# Reading a nanobody interface with a VWA domain-containing protein

The starting design was a 114-residue nanobody directed at a VWA domain-containing protein.

Target sequence: MQKPARFLVIIDAGGSMVARLFDDTRALVSEIDASTEEVAVMTAALTPTRTALDADWDEALQGHSRAERAGAEVYTLDV

Starting nanobody: QVQLVESGGGLVQAGGSLRLSCAASGSISNVLLMGWYRQAPGKQRELVAAINLVGPIYYADSVKGRFTLSRDNAKNTVYLQMNSLKPEDTAVYYCNVRDKRSYWGQGTQVTVSS

Co-folded model of the target and the binder:
Amino acid sequence: MQKPARFLVIIDAGGSMVARLFDDTRALVSEIDASTEEVAVMTAALTPTRTALDADWDEALQGHSRAERAGAEVYTLDV
Amino acid sequence: QVQLVESGGGLVQAGGSLRLSCAASGSISNVLLMGWYRQAPGKQRELVAAINLVGPIYYADSVKGRFTLSRDNAKNTVYLQMNSLKPEDTAVYYCNVRDKRSYWGQGTQVTVSS
């Protein structure tokens, strides 16, 4: 049984949007390619975490460049 | 697993109305997107109307003012009320639910005759 997703992370990878879901330990649960319109729907009325880059997220997002990680938006999902 | 049951498609004359329904069964914990896409022959699938659990409703510019998305949370059902239908609305309409995975209905044909 997979753990529930607690975080949605939106990354702009050179004009392509990637949505990644993480559990409460910041382990990857799934990833979804998404258009800009789909991202806007997914994130509507959500507020991103103001600490977009901290040590825990920098480690969790190591597959992305530093610029991509710096621009990443993290949203907390209500379980 | 999530199962989607679509209904409400059919043939209607221009200016008419149809109401599409999509009932989701199973456990859905974090709905990122729930709504409707359409695809006409030879065209790319396009997003028509969608919502997450808390946000405002998105509508494509081509359907604003004519289509209304609504939800019945008790039934885990989303509806698409389509009014003032035009021949260019002719397409297969697909229900889509995204939580940690993306689930699609089998599609329902909407045909608008002039």

All structures and binding effects here were evaluated by computer, and none was measured. Residues are numbered sequentially along each chain, not by an antibody scheme.

The nanobody sat against a target helix bearing Glu38, Val41 and Met42. Binder Leu33, Ala50 and Tyr58 rested on target Val41, while binder Tyr37 and Arg98 made polar contacts with target Glu38. In CDR2, Asn52 hydrogen-bonded to the backbone of target Val41, Met42 and Ala44. In CDR1, Leu32 lay against target Leu21, Met42 and Leu77.

Each step made replacements in the template, meaning the best design so far.

## Step 1

Bearing Asn30→Phe + Asn52→Leu + Arg98→Ser + Lys100→Tyr, the binder was predicted to bind less strongly. No reliable pose emerged. The new side chains could not supply binder Asn30's hydrogen bond to target Asp78, Asn52's bonds to the target backbone, or Arg98's salt bridge. Any of these losses may have mattered.

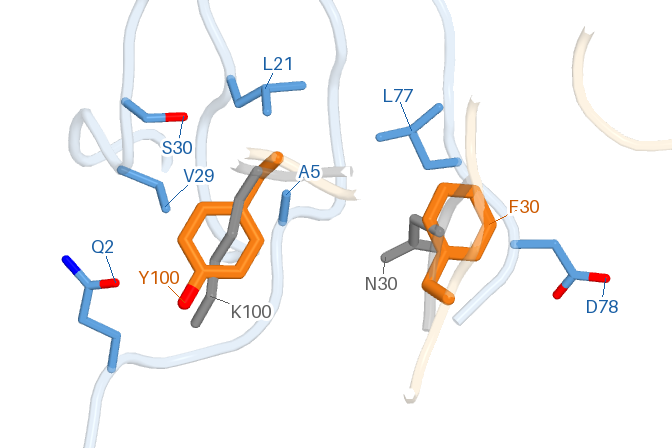
Lys100→Tyr and Asn30→Phe overlaid on the earlier pose near target Val29, Ser30 and Asp78, with old side chains gray, new ones orange and target residues blue. Here and below, any dashes link polar atoms that lie close in one sampled model; only those that persist from model to model count as bonds in the text.

## Step 2

Ala50→Leu + Lys100→Met, when placed in the template, shifted predicted binding unfavorably. Binder Ala50 had touched target Val41, and CDR3's Lys100 had lain along target Val29. Leucine may have crowded the helix, but the pose was too uncertain to tell.

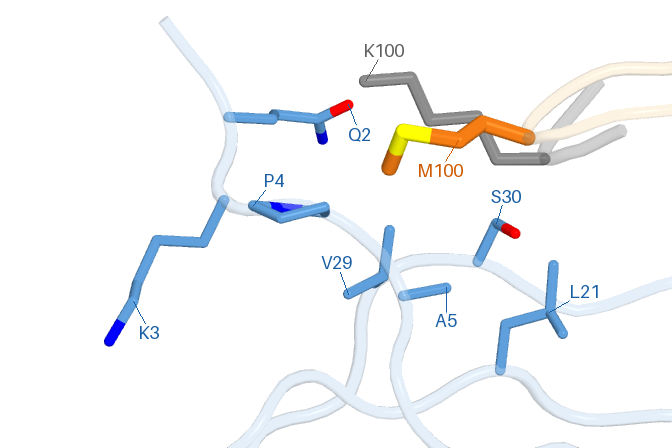
Lys100→Met overlaid on the earlier pose near target Val29 and Ser30.

## Step 3

Consider Ile51→Leu + Asn52→Val, which hurt predicted binding. The model found no convincing placement. Binder Ile51 had only grazed target Val41, so suspicion fell on position 52, where valine's side chain cannot hydrogen-bond.

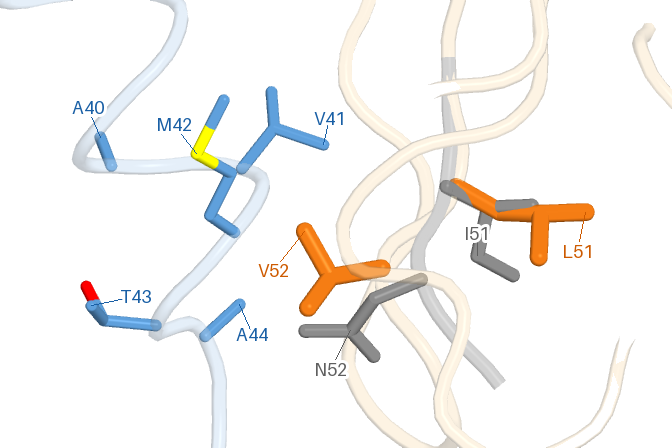
Asn52→Val and Ile51→Leu overlaid on the earlier pose near target Val41, Met42 and Ala44.

## Step 4

With Leu33→Tyr + Asn52→Asp + Val54→Ala in place, predicted engagement was worse than the template's, again without a dependable pose. Binder Leu33 had lain on the helix, and Val54 had brushed the following target loop. Aspartate resembles asparagine but lacks its hydrogen-bond donor, a plausible handicap opposite backbone carbonyls.

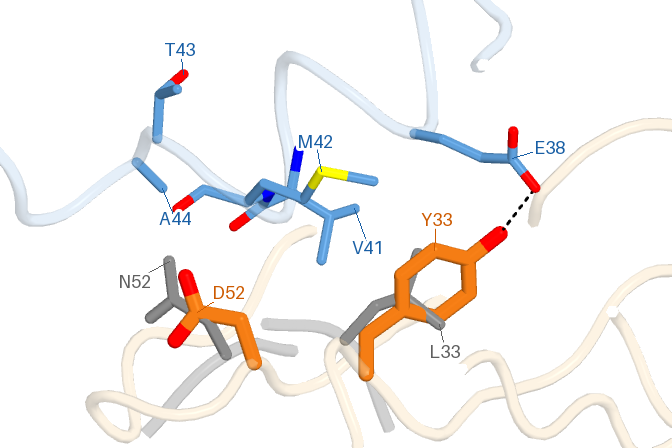
Asn52→Asp and Leu33→Tyr beside target Glu38, Val41 and Met42.

## Step 5

Relative to the template, Leu53→Met + Arg98→Met was predicted to bind better, and it became the new template. Binder Met98 still lay against target Glu38 but gave up arginine's salt bridge and its contact with target Met42. Binder position 53 made no consistent contact before or after. The contacts did not explain the gain.

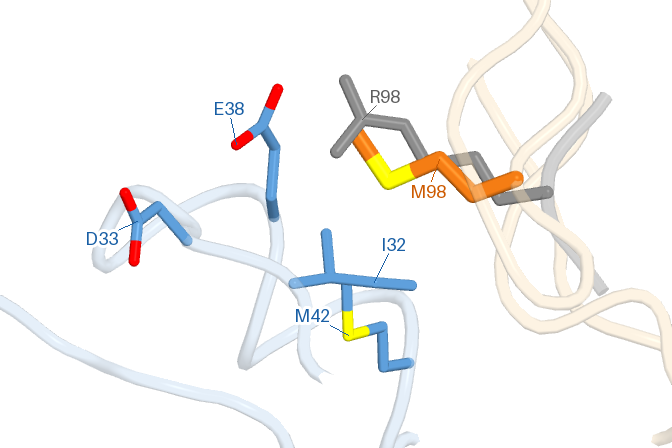
Arg98→Met beside target Ile32, Glu38 and Met42.

## Step 6

Bearing Val54→Phe + Met98→Tyr, the binder was expected to bind less strongly. Binder Val54 had skimmed target Ala44, Ala45 and Leu46, and Met98 had rested on target Glu38. Either ring may have been too bulky, though no trustworthy pose was available to check.

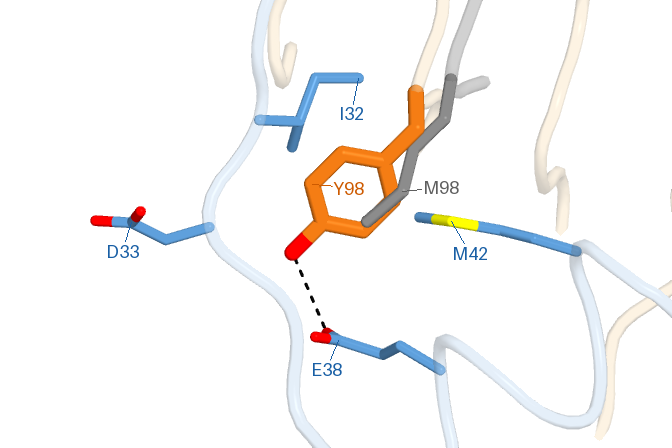
Met98→Tyr beside target Ile32, Asp33 and Glu38.

## Step 7

Asn30→Asp + Pro56→Leu + Tyr58→Phe moved predicted binding in the unfavorable direction. Binder Leu56 and Phe58 kept their predecessors' contacts with target Ala44 and Val41. Binder Asp30 lost light contact with target Asp78 and Val79, perhaps through repulsion between like charges. Elsewhere, binder Leu33 left target Glu38 and Ala50 left target Val41, while Asn52 and Met53 gained some packing.

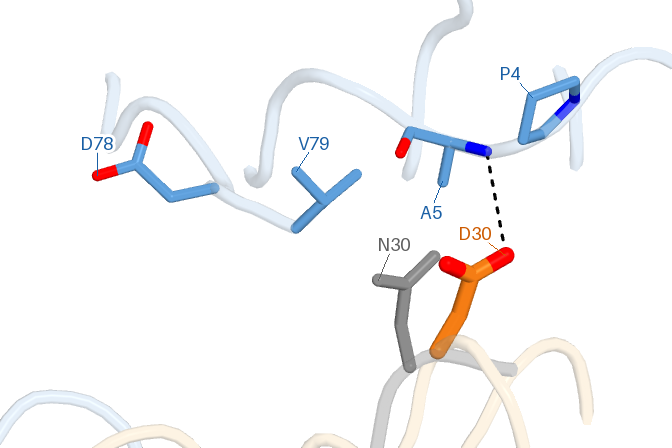
Asn30→Asp beside target Ala5, Asp78 and Val79.

## Step 8

Take Leu33→Phe + Pro56→Gly + Asp99→Gln, which helped predicted binding greatly and was carried forward. Binder Phe33 kept target Glu38 and Val41 and also reached Met42, as suits a broad ring on a largely nonpolar helix face. Binder Gly56 and Gln99 made only glancing contact, although glycine may have relaxed CDR2.

Binder Ser29 and Asn30 gained hydrogen bonds to target Gln2 and Lys3, and Leu32 reached target Ile32. Binder Tyr37 let go of target Glu38. No single replacement could be credited.

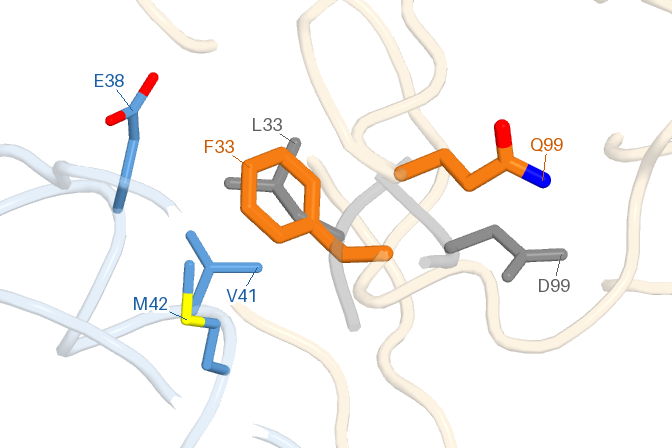
Leu33→Phe and Asp99→Gln, with target Glu38, Val41 and Met42.

## Step 9

With Leu32→Ile + Phe33→Ile + Ile57→Met + Tyr58→Ile in place, the target was engaged about as well in the model, and the template stayed. Binder Ile33 covered the same helix residues as phenylalanine, suggesting that a ring was not essential. Binder Ile32 lost target Ile32, Ile58 added target Ala44, and position 57 remained peripheral.

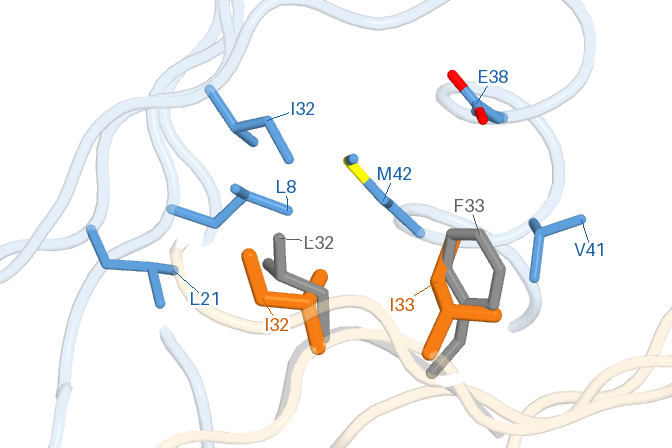
Phe33→Ile and Leu32→Ile beside target Leu21, Ile32, Val41 and Met42.

## Step 10

Relative to the template, Asn52→Asp + Gly56→Pro was predicted to bind far worse, with no credible pose. Aspartate again removed the binder's donor facing the helix end, where exposed carbonyls tend to disfavor negative charge. Restoring proline near target Ala44 may also have stiffened CDR2.

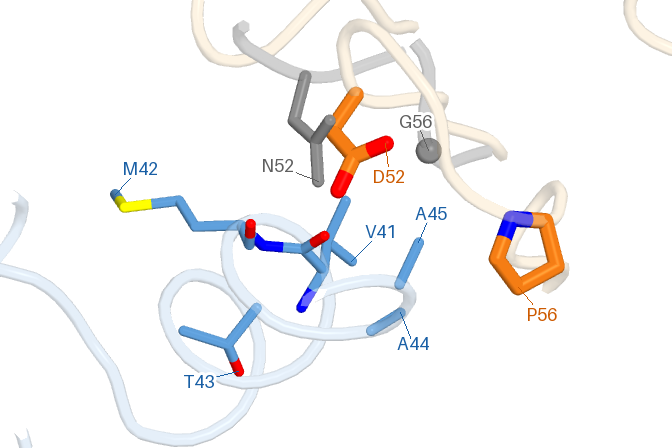
Asn52→Asp and Gly56→Pro beside target Val41, Met42, Ala44 and Ala45.

## Step 11

Bearing Leu32→Phe + Asn52→Leu, the binder was predicted to bind far less strongly. Binder Phe32 spread widely over the target's strands, adding Leu8, Ala19 and Ser30 among others. Binder Leu52, however, merely leaned on target Val41, with the backbone hydrogen bonds gone. Extra packing apparently could not compensate, although the ring might itself have contributed to the loss.

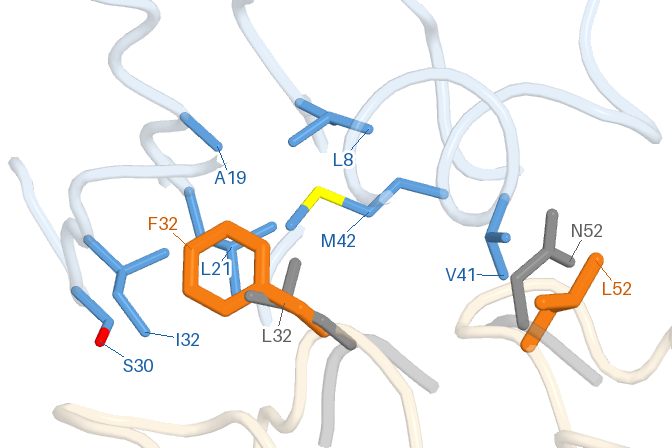
Leu32→Phe and Asn52→Leu beside target Leu8, Leu21, Ile32, Val41 and Met42.

## Step 12

Leu32→Tyr + Met98→Arg shifted computed binding favorably and gave the next template. Binder Tyr32 retained target Leu21, Ile32 and Met42 and added a hydrogen bond to target Ser30. Binder Arg98 kept methionine's packing, restored the salt bridge to target Glu38 and bonded to the backbone of target Asp33. Both thus combined packing with polar contact, though binder Asn30 lost its bonds to the target backbone.

Arginine had left in one improving pair and returned in another, so its own contribution remained unsettled.

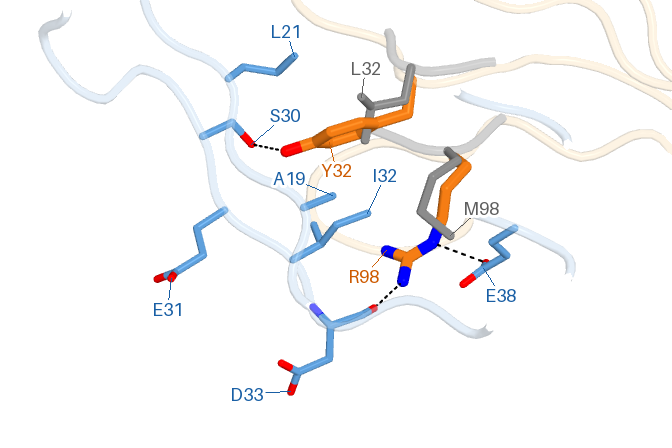
Leu32→Tyr and Met98→Arg beside target Leu21, Ser30, Ile32, Asp33 and Glu38.

## Step 13

Consider Ser29→Asp + Ile57→Leu, which left predicted binding about the same and was not kept. Binder Asp29 lost serine's hydrogen bond to target Gln2, suggesting that this bond mattered little. Binder Leu57, like isoleucine, only brushed target Ala44.

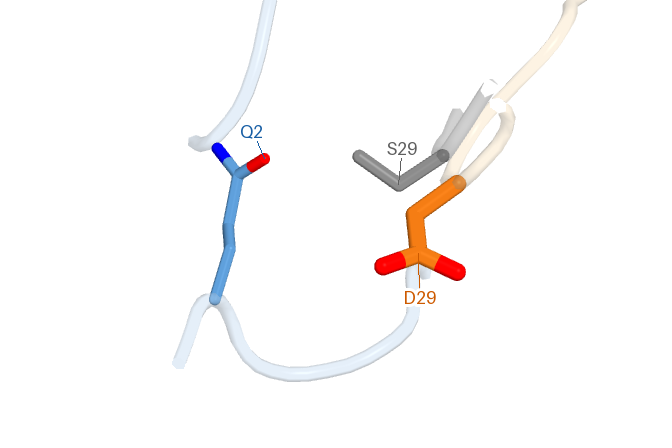
Ser29→Asp beside target Gln2.

## Step 14

With Phe33→Asp + Ser102→Thr in place, modelled engagement was worse. Binder Asp33 held target Val41 but lost Glu38 and Met42, and binder Arg98 lost its backbone bond to the target. Binder position 102 gave up only a faint touch on target Glu38. The likelier cause was a small acid replacing nonpolar cover beside that glutamate.

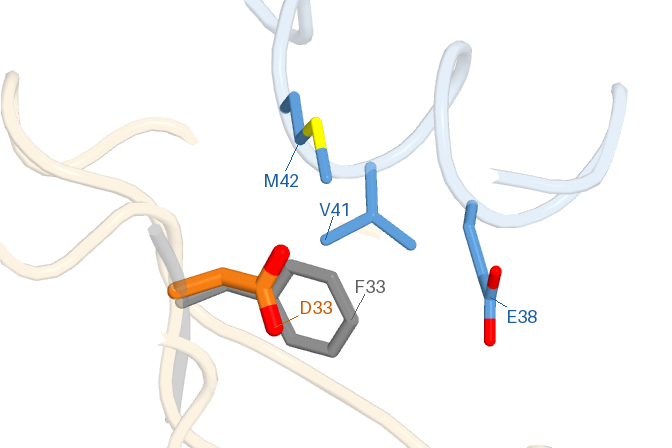
Phe33→Asp beside target Glu38, Val41 and Met42.

## Step 15

Relative to the template, Asn30→Tyr + Ile57→Leu + Tyr58→Leu + Lys100→Glu was predicted to bind better and was adopted. Where binder Asn30 had rested only on target Leu21, Tyr30 also covered Gln2, Ala5, Val29 and Ser30 and bonded to the backbone of Lys3. Binder Leu58 kept target Ala40 and Val41, while Leu57 and Glu100 stayed marginal. Tyr30's reach was the most evident explanation, though it was not tested alone.

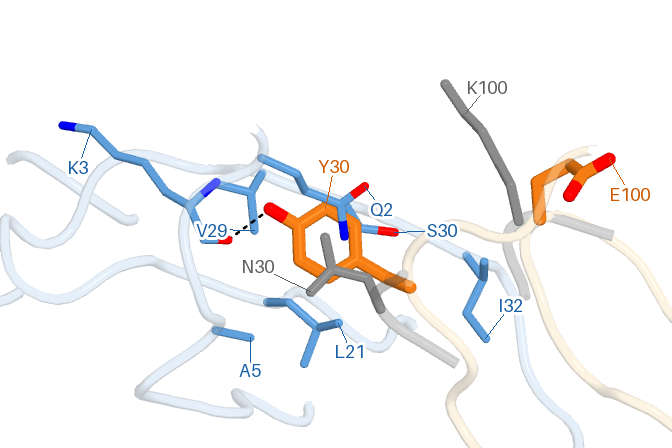
Asn30→Tyr and Lys100→Glu, with target Gln2, Lys3, Ala5, Leu21, Val29 and Ile32.

## Step 16

Bearing Tyr30→Glu + Tyr32→Leu + Phe33→Tyr + Leu57→Ile, the binder was predicted to bind less strongly. Binder Glu30 just grazed target Pro4 and Ala5, Leu32 lacked the bond to target Ser30, and Arg98 lost its packing. Binder Ile57 stayed peripheral. Binder Tyr33 gained a hydrogen bond to target Glu38, which apparently did not offset the losses.

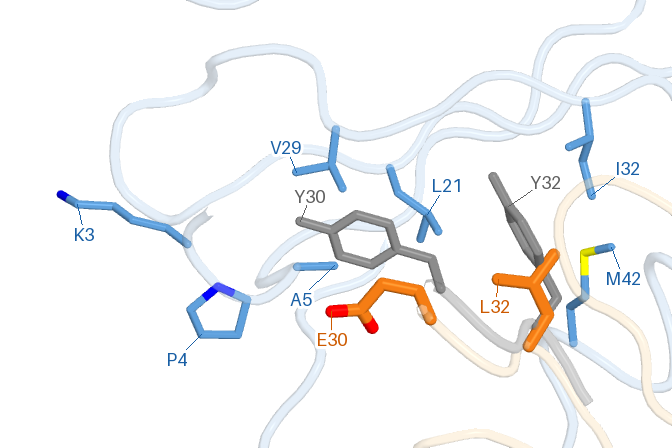
Tyr32→Leu and Tyr30→Glu beside target Lys3, Ala5, Leu21, Val29 and Ile32.

## The resulting design

The best design came from step 15 and carried the gains of steps 5, 8 and 12. It was predicted to bind far better than the start, with a confidently modelled interface.

Final nanobody: QVQLVESGGGLVQAGGSLRLSCAASGSISYVYFMGWYRQAPGKQRELVAAINMVGGLLYADSVKGRFTLSRDNAKNTVYLQMNSLKPEDTAVYYCNVRQERSYWGQGTQVTVSS

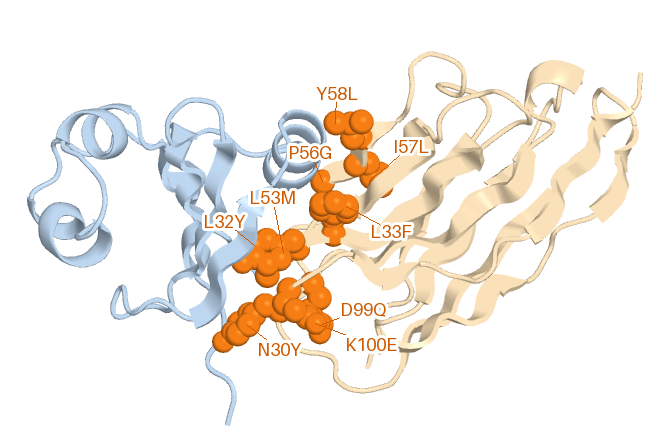
The final complex, with the target pale blue, the binder pale orange and side chains that differ from the start as orange spheres.

## What this target wants

The predictions favored asparagine at binder position 52, bonding to the backbone of target Val41, Met42 and Ala44. Every variant with leucine, valine or aspartate there fared worse, although each carried other replacements too.

They also favored nonpolar cover on the target helix, from phenylalanine or isoleucine at binder position 33, alanine at 50 and a hydrophobic side chain at 58. Tyrosines at binder positions 30 and 32 suited the surface around target Leu21, offering both packing and hydrogen bonds. Arginine at binder position 98 complemented target Glu38, though methionine was also workable. The best design kept glycine at 56, while 29 and 57 appeared tolerant.

The predictions argued against acids at binder positions 30, 33 and 52 and, more tentatively, against added bulk at 50 and 54. Above all, they discouraged trading Asn52's backbone hydrogen bonds for more packing.